The target is an Lrp/AsnC family transcriptional regulator from a Bacillota bacterium, possibly a single domain of it, and the starting design is an antibody Fv. Structures and binding changes alike are computed here, and nothing is measured at the bench.

Target: MGLRAYFLLKVKSETGRDDLRNGVLELEEIPDVDYVEPVAGAFDLVVMTETPSSLEEITAKIAGLPWVDNFTTLRVVDLFDRQTPYPGEGA

Starting design: VH: DVQLQESGPSLVKPSQTLSLTCSVTGDSVTSDLWSWIRKFPGNRLEYMGYVSRIGKTHYNPSLKSRISITRDTSKNQYYLDLNSVTTEDTATYYCANGSLEYWGQGTLVTVSA VL: DIVLTQSPATLSVTPGNSVSLSCRASQSVSTYLHWYQQKSHESPRLLIKAASTLESGIPSRFSGSGSGTDFTLSINSVETEDFGMYFCQQSMSFPLTFGGGTKLEIK

Structure prediction before any mutation:
């Protein structure tokens, strides 16, 4: 039941560059967070998460960050039963 | 057809480090979360922690200062190190994937002088 | 940590009869509650995931119900291979925790 999700964050408009950098570091210290990517466009940060538990804890942590304006959550789905790089050769 | 198999010593002396290996076949150790769980005498199960798809770890706070989970992607294995063991660490140790759907057979480790 | 309390500790049943096993959580786990069977000298076997979803390959005589804090595993017409330990496990919050188990034994 491991859950993978992307959180697409918009930061508050008053967030300066130093505050954004500190926010990224804060996110990266959360065990469930695999990486944080600053982006341009409709969102400001892409946060990839993975957890053996529900997404409620990580969602609450992100929602509680005062520098985050809002976010959209995308749950990763498995469209294919893809095994490791060796399934065809190991078979 | 994911399979997991624990290996390591069955007897460890107090104050030493308990070290176990989980060998994974049928899937890559980089494709899932990989967990360690233990079952004490008396049927109490304890989730110990996991290593993530990218190698980050998350440990049960009850074990944080003593536990280390690592992996070797070239051998498709991940490992448990539990430091400074006491007789209270005597248990059957299991490796499992993140959803706890696939489990190894378990290995009994006895901590005794 | 979320504490899961299973009852009864032991259930004695004659094969062919039906039983229900209880799991109660110290706080809401929504539907992030799973049931395992463990026979002597074997690893846990997942039976029910997400409170009520039967795992592939598990006989339909097993079913699960509940949400929040109160959950039930039901076994219709118990068979001799069903005897052993049953554990509930929550995945609502880290660390994952297990109930103390119910031993299902022949009457």
């Amino acid at each position: 039941m491991g859950l993978r999700a992307y959180f697409l964050l918009k930061v508050k408009s008053e967030t300066g560059r130093d505050d954004l950098r500190n926010g990224v570091l804060e996110l990266e210290e959360i065990p469930d967070v695999d990486y944080v990517e600053p982006v341009a466009g409709a969102f400001d940060l892409v946060v990839m998460t993975e957890t053996p538990s529900s997404l409620e804890e990580i969602t609450a942590k992100i929602a509680g960050l005062p520098w985050v304006d809002n976010f959209t959550t995308l749950r990763v789905v498995d469209l294919f039963d893809r095994q490791t790089p060796y399934p065809g050769e190991g078979a | 057809d994911v399979q997991l198999q624990e290996s390591g010593p069955s007897l460890v002396k107090p104050s030493q480090t308990l070290s176990l290996t989980c060998s994974v076949t049928g899937d890559s150790v980089t494709s899932d979360l990989w967990s360690w769980i233990r079952k004490f005498p008396g049927n109490r199960l304890e989730y110990m922690g996991y290593v993530s798809r990218i190698g980050k770890t998350h440990y049960n706070p009850s074990l944080k200062s003593r536990i280390s989970i690592t992996r070797d992607t070239s051998k498709n294995q991940y490992y448990l190190d539990l430091n400074s063991v006491t007789t209270e660490d005597t248990a059957t140790y299991y490796c499992a994937n993140g959803s706890l759907e696939y489990w190894g057979q378990g290995t009994l480790v006895t901590v005794s002088a | 940590d979320i504490v899961l309390t299973q009852s009864p500790a032991t259930l004695s049943v004659t094969p062919g009869n039906s039983v229900s096993l209880s799991c109660r959580a110290s706080q809401s786990v929504s539907t992030y509650l799973h049931w395992y069977q463990q026979k002597s000298h074997e690893s846990p076997r997942l039976l029910i995931k997400a409170a009520s979803t039967l795992e592939s390959g598990i006989p339909s005589r097993f079913s699960g119900s509940g949400s929040g804090t109160d959950f039930t595993l039901s076994i219709n017409s118990v068979e001799t291979e069903d005897f052993g330990m049953y554990f509930c496990q929550q995945s609502m919050s880290f660390p994952l925790t297990f109930g103390g188990g119910t031993k299902l034994e022949i009457k």

Numbering runs sequentially along each chain. Binder residues carry VH or VL; all others belong to the target.

VH Leu33 rests on Glu50, Thr51 and Pro52, where a target strand runs into a loop. CDR-H2 spreads from there across the stretch from Glu28 to Asp34, and CDR-H3 meets Met1. CDR-L3 follows Pro52, Ser53 and Ser54 to the helical residues Glu56 and Glu57. Each variant is built on the running best, initially this design, and compared with it.

## Variant 1: VH 33

Q: VH Leu33, in CDR-H1, packs against Glu50, Thr51 and Pro52. How does VH p.Leu33Asn affect the predicted favourability of binding?

A: It goes down sharply, and the starting design stays. No reliable pose emerges, but a shorter, polar amide probably cannot replace leucine's nonpolar packing.

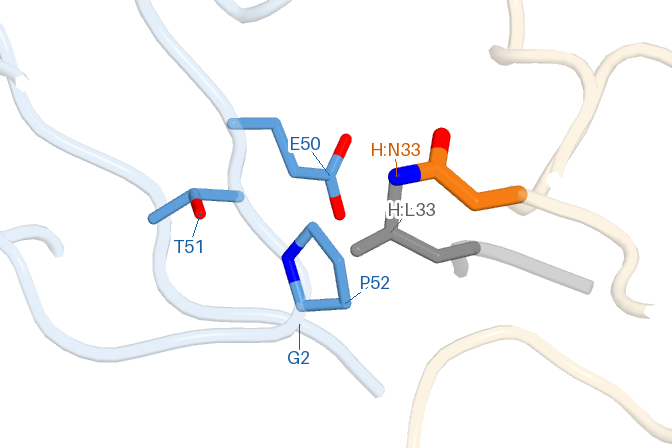
VH p.Leu33Asn near Glu50, Thr51 and Pro52, with the old side chain gray, the new one orange and target residues blue. Each close-up shows one of several predicted models, with close polar atoms joined by dashes; the description keeps to bonds found in a majority of the models.

## Variant 2: VH 33, 52, 54 and 99

Q: Consider VH p.Leu33Ala + p.Ser52Asn + p.Ile54Arg + p.Ser99Gly. VH Leu33 covers Glu50 to Pro52, VH Ser52 grazes Asp34 and Glu50, VH Ile54 lies on Asp34, and VH Ser99 hydrogen-bonds to Met1's backbone. Does the set raise, lower or preserve predicted binding?

A: It lowers it and is dropped. VH Asn52 and VH His58 gain hydrogen bonds to Asp34 and Asp32 respectively, and VH Arg54 reaches Tyr35. However, VH Ala33 and VH Gly99 hardly meet the target, and those losses may outweigh the gains.

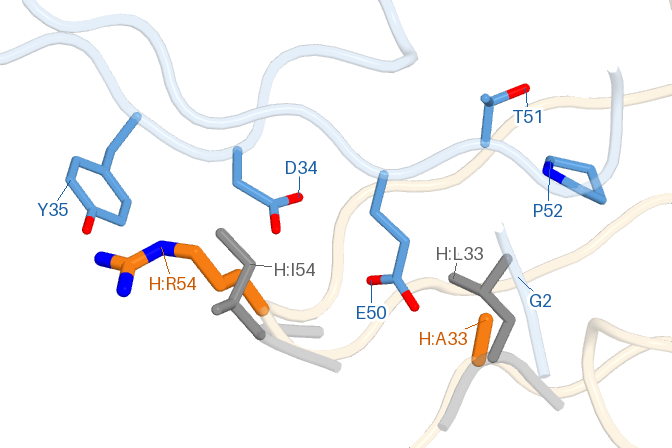
VH p.Leu33Ala + p.Ile54Arg near Asp34, Tyr35, Glu50 and Pro52.

## Variant 3: VH 52

Q: VH Ser52, in CDR-H2, only brushes Asp34 and Glu50. Does VH p.Ser52Lys reduce predicted affinity?

A: No, it raises it, and this becomes the running best. VH Lys52 forms a salt bridge with Asp34, packs against Glu50 and hydrogen-bonds to the backbones of Pro31, Asp32 and Glu50. Its long, positive side chain seems to suit an acidic site lined with carbonyl oxygens.

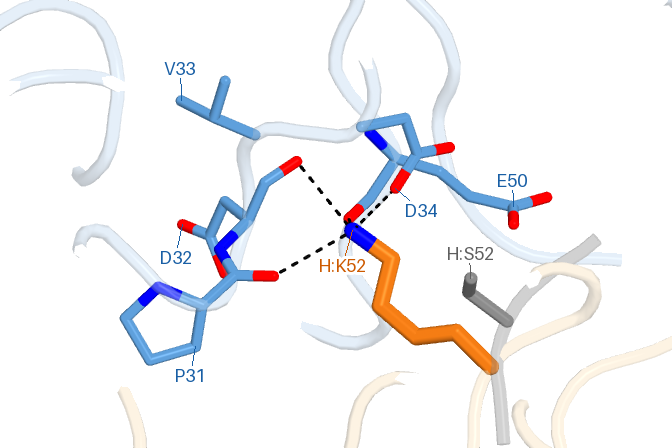
VH p.Ser52Lys near Pro31, Asp32, Asp34 and Glu50.

## Variant 4: VH 33 and 54, VL 91 and 92

Q: VH Leu33 sits on Glu50 and Pro52, and VH Ile54 on Asp34. VL Ser91 and VL Met92 bond to Ser54 through their backbones, the latter also touching Glu56. What happens to predicted binding with VH p.Leu33Met + p.Ile54Met and VL p.Ser91Lys + p.Met92Leu?

A: It improves, and all four carry forward. VH Met33 adds Gly2 and Thr51, VH Met54 adds Tyr35 and Met48, and VL Lys91 packs against Pro52 and Ser53. VL Leu92 keeps its predecessor's contacts. Longer, flexible side chains probably fill the interface better, though no single substitution can be credited.

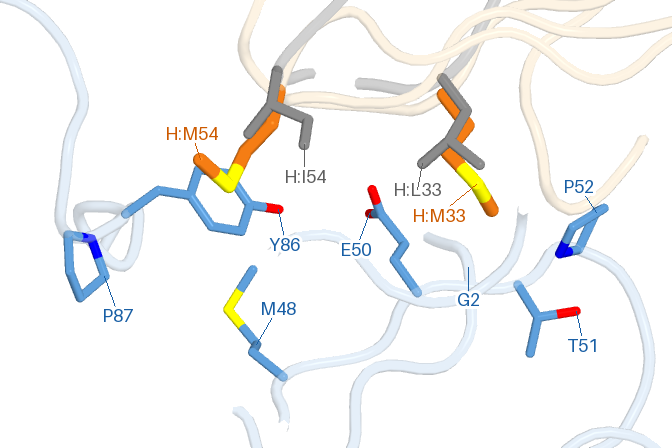
VH p.Leu33Met + p.Ile54Met near Gly2, Met48, Glu50, Thr51 and Pro52.

## Variant 5: VL 32

Q: VL Tyr32, in CDR-L1, leans on Ser54 and Glu56. Is a gain, a loss or no change predicted from VL p.Tyr32Phe?

A: Essentially no change, so tyrosine stays. Phenylalanine makes the same contacts, suggesting that the hydroxyl adds little in this design.

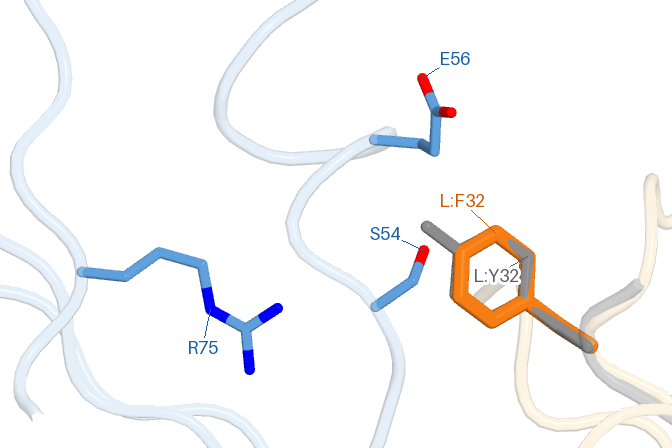
VL p.Tyr32Phe near Ser54 and Glu56.

## Variant 6: VH 32, 50 and 52, VL 93

Q: VH Asp32 touches Met1, VH Tyr50 rests on Pro52, VH Lys52 bridges to Asp34, and VL Ser93 skims Ser53 and Glu57. Is the binder improved by VH p.Asp32Glu + p.Tyr50Leu + p.Lys52Met and VL p.Ser93Leu?

A: It appears not; predicted binding worsens greatly, and the set is discarded. There is no trustworthy pose to inspect. Methionine lacks the charged amine of VH Lys52, a plausible cause, but the other substitutions may contribute.

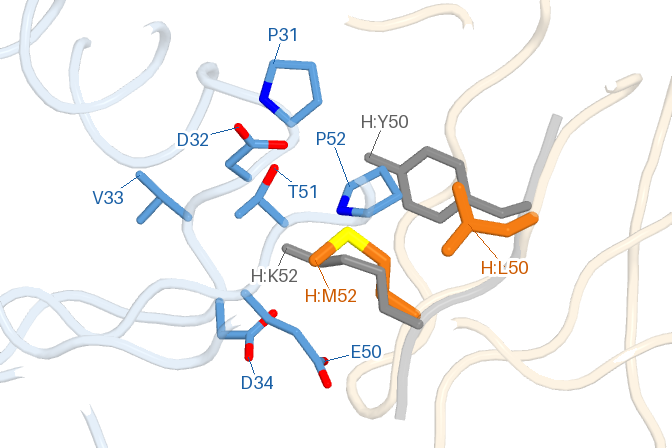
VH p.Tyr50Leu + p.Lys52Met near Asp32, Asp34, Glu50 and Pro52.

## Variant 7: VH 31 and 54, VL 92 and 93

Q: VH Met54 covers Asp34, Tyr35 and Met48, and VL Leu92 meets Ser54 and Glu56. VH Ser31 lightly touches Met1, as VL Ser93 does Ser53 and Glu57. How is the computed favourability of binding affected by VH p.Ser31His + p.Met54Lys and VL p.Leu92Ser + p.Ser93Ala?

A: It goes down, and none is kept. VH Lys54 loses Tyr35, while VL Ser92 loses Glu56 and a backbone bond to Ser54. The other two remain marginal, so reduced packing is the likeliest explanation.

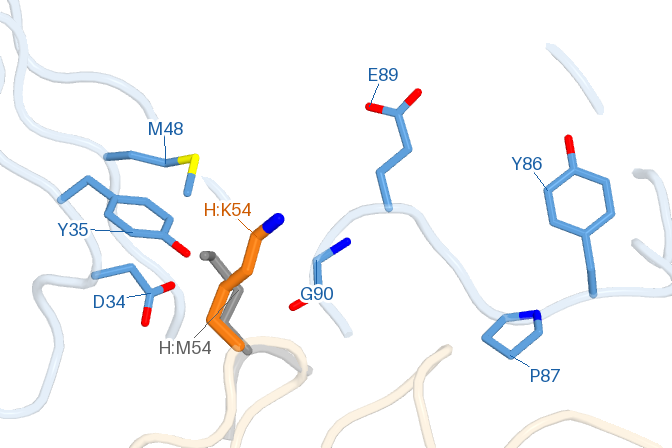
VH p.Met54Lys near Asp34, Tyr35 and Met48.

## Variant 8: VL 32

Q: Consider VL p.Tyr32Lys, replacing the ring that lies against Ser54 and Glu56. Does it raise, lower or preserve modelled binding?

A: It lowers it, so tyrosine remains. Lysine touches Ser54 but forms no salt bridge with Glu56, losing that contact altogether. Since phenylalanine is tolerated, the ring's broad surface probably matters here.

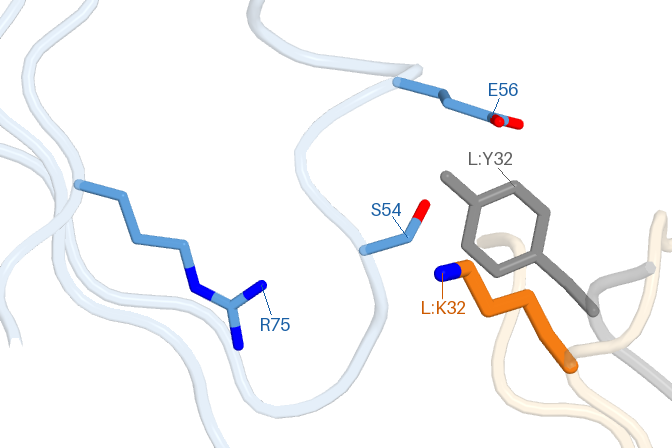
VL p.Tyr32Lys near Ser54 and Glu56.

## Variant 9: VH 53

Q: VH Arg53, in CDR-H2, packs and forms a salt bridge with Glu50, but also presses against the like-charged Arg4. Does VH p.Arg53His reduce predicted affinity?

A: Yes, it reduces it, and arginine stays. Histidine still touches Arg4 and hydrogen-bonds to Glu50, and VH Asp32 gains a bond to Met1's backbone. The lost salt bridge and packing on Glu50 apparently count for more than any relief from repulsion.

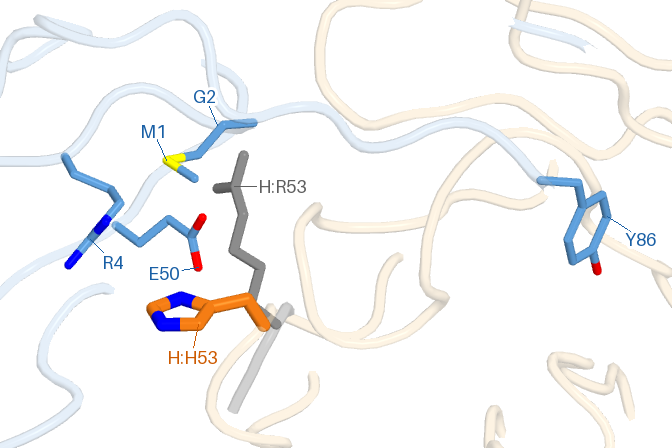
VH p.Arg53His near Met1, Arg4 and Glu50.

## Variant 10: VH 31, 33 and 56

Q: VH Ser31 grazes Met1, VH Met33 spans Gly2 and Glu50 to Pro52, and VH Lys56 hydrogen-bonds to the backbones of Glu28, Ile30 and Val33. What happens to predicted binding with VH p.Ser31Tyr + p.Met33Val + p.Lys56Phe?

A: It gets weaker, and the running best stands. VH Tyr31 reaches Gln83 and Pro85, but VH Val33 retains only Glu50, and VH Phe56 trades the hydrogen bonds for packing on Asp34. Either loss could be responsible.

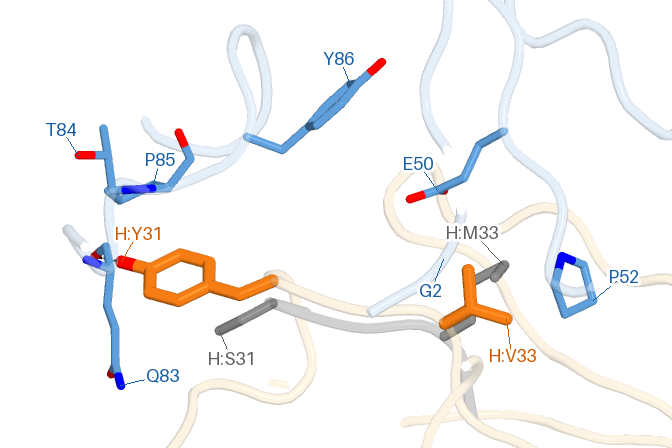
VH p.Ser31Tyr + p.Met33Val near Glu50, Pro52, Gln83 and Pro85.

## Variant 11: VH 33, 54 and 99

Q: VH Met33 lies over Gly2 and Glu50 to Pro52, VH Met54 over Asp34, Tyr35 and Met48, and VH Ser99 now just brushes Met1. Is a gain, a loss or no change expected from VH p.Met33Asn + p.Met54Val + p.Ser99Val?

A: A large loss, so nothing carries forward. VH Asn33 scarcely reaches Glu50, VH Val54 keeps only Asp34, and VH Val99 stays peripheral. VH Tyr50 gains a bond to Asp32, but VH Arg53 and VH Lys56 both loosen their hold. VH Asn33 is the chief suspect, given variant 1.

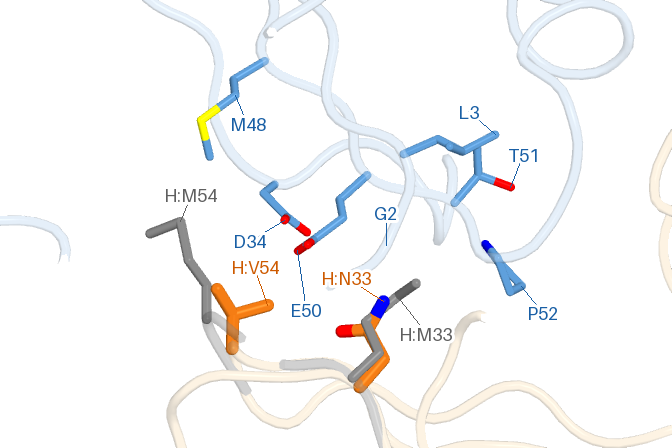
VH p.Met33Asn + p.Met54Val near Asp34, Met48, Glu50 and Pro52.

## Variant 12: VH 52 and 98, VL 32 and 94

Q: VH Lys52 pairs with Asp34, VH Gly98 skims Pro52, VL Tyr32 rests on Ser54 and Glu56, and VL Phe94 makes a backbone hydrogen bond with Glu57. Is the binder improved by VH p.Lys52Asn + p.Gly98Trp and VL p.Tyr32Arg + p.Phe94Lys?

A: It appears not; predicted binding falls steeply, and the set is dropped. No dependable pose results. Losing VH Lys52 and the ring at VL 32 probably hurts, and tryptophan may crowd the target.

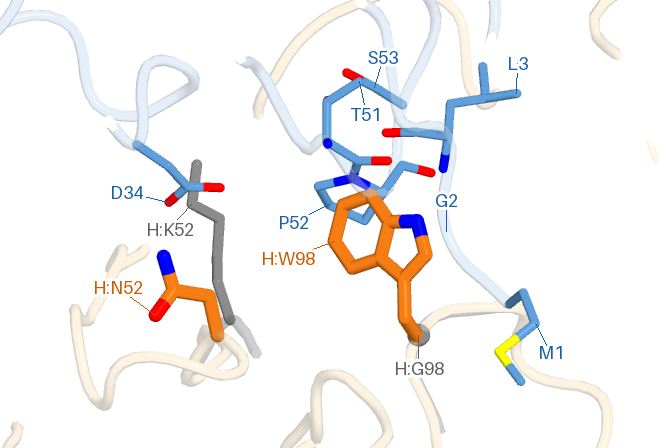
VH p.Lys52Asn + p.Gly98Trp laid onto the running best's pose, near Met1, Asp34 and Pro52.

## Variant 13: VH 31

Q: VH Ser31, in CDR-H1, makes only glancing contact with Met1. How does VH p.Ser31Arg affect the predicted favourability of binding?

A: It is largely unaffected, and serine stays. Arginine reaches Gln83, but this contact, apparently at the rim of the interface, seems to add little.

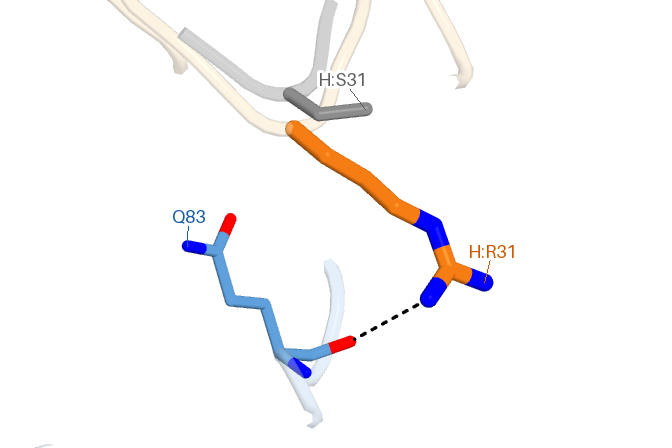
VH p.Ser31Arg near Gln83.

## Variant 14: VH 98

Q: Consider VH p.Gly98Asn, where the CDR-H3 glycine just touches Pro52. Does it raise, lower or preserve predicted binding?

A: It lowers it, so glycine remains. Asparagine packs against Pro52 and hydrogen-bonds to Met1's backbone, so the contacts do not explain the decline. The loop may need glycine's small size or flexibility.

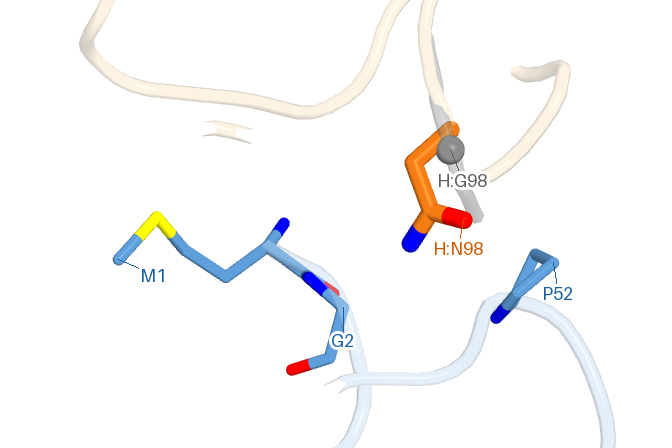
VH p.Gly98Asn near Met1, Gly2 and Pro52.

## Variant 15: VH 99, VL 91 and 94

Q: VH Ser99 brushes Met1. In CDR-L3, VL Lys91 packs against Pro52 and Ser53, and the backbones of VL Lys91 and VL Phe94 bond to Ser54 and Glu57 respectively. Does VH p.Ser99Asp with VL p.Lys91Phe + p.Phe94Trp reduce predicted affinity?

A: No, it raises it, and all three enter the running best. The backbone bonds persist, VL Phe91 packs against Ser53, and VL Leu96 regains contact with Pro52. VH Asp99 touches the target only lightly. The larger rings may settle CDR-L3, but these small contact changes identify no clear cause.

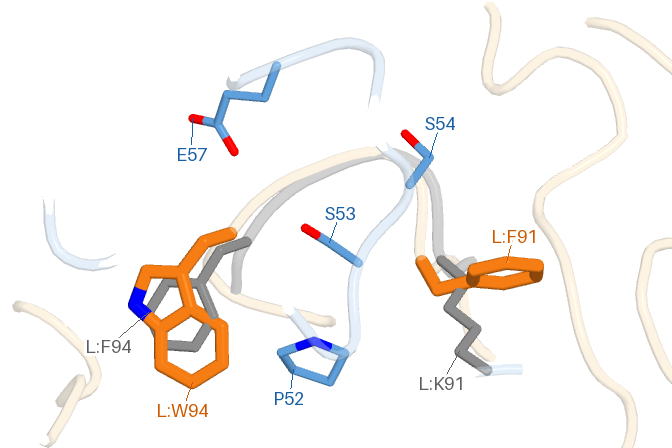
VL p.Lys91Phe + p.Phe94Trp near Pro52, Ser53, Ser54 and Glu57.

## Variant 16: VH 33

Q: VH Met33 packs against Glu50, Thr51 and Pro52. What happens to predicted binding with VH p.Met33Arg?

A: It gets much weaker, and methionine stays. Arginine forms a salt bridge with Glu50 and VL Trp94 gains Pro52, but the Thr51 contact goes, as does a hydrogen bond from VL Tyr32 to Glu56. Burying a charge beside VH Lys52 and VH Arg53 probably costs more than the bridge returns.

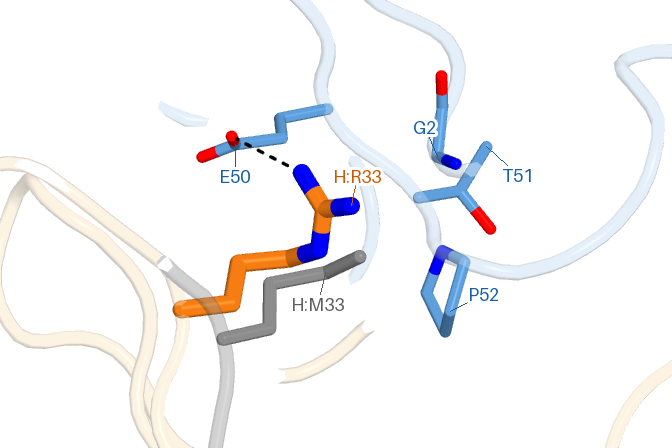
VH p.Met33Arg near Glu50, Thr51 and Pro52.

## The final design

Variant 15 is the overall best, with a confidently modelled interface and far better predicted binding than the start. It carries VH p.Leu33Met + p.Ser52Lys + p.Ile54Met + p.Ser99Asp and VL p.Ser91Phe + p.Met92Leu + p.Phe94Trp.

Final design: VH: DVQLQESGPSLVKPSQTLSLTCSVTGDSVTSDMWSWIRKFPGNRLEYMGYVKRMGKTHYNPSLKSRISITRDTSKNQYYLDLNSVTTEDTATYYCANGDLEYWGQGTLVTVSA VL: DIVLTQSPATLSVTPGNSVSLSCRASQSVSTYLHWYQQKSHESPRLLIKAASTLESGIPSRFSGSGSGTDFTLSINSVETEDFGMYFCQQFLSWPLTFGGGTKLEIK

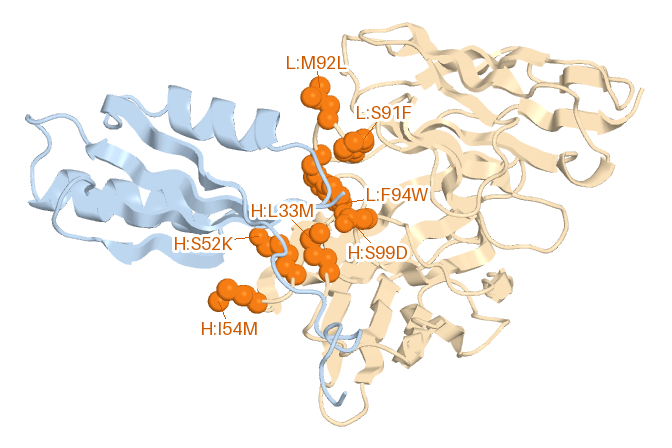
The final complex, with the target pale blue, the binder pale orange and side chains that differ from the start as orange spheres.

## What this target wants

The predictions favor a sizeable nonpolar side chain, methionine or leucine, at VH 33 over Glu50 to Pro52. Around it they favor positive residues with specific partners: VH Lys52 for Asp34 and nearby carbonyls, and VH Arg53 for Glu50. VH Lys56 on the backbone from Glu28 to Val33 and VH Met54 over Tyr35 and Met48 also look useful, though neither is tested alone.

On the VL side, they favor an aromatic ring at VL 32 and a CDR-L3 that keeps its backbone bonds to Ser54 and Glu57. VL Phe91, VL Leu92 and VL Trp94 fit here, with support only from combined substitutions.

They disfavor polar or charged residues at VH 33, and probably small ones, along with replacing VH Lys52, VH Arg53 or VH Gly98. Although this surface is acidic, added positive charge is not enough: it lowers predicted binding at VH 33 and VL 32, and changes little at VH 31.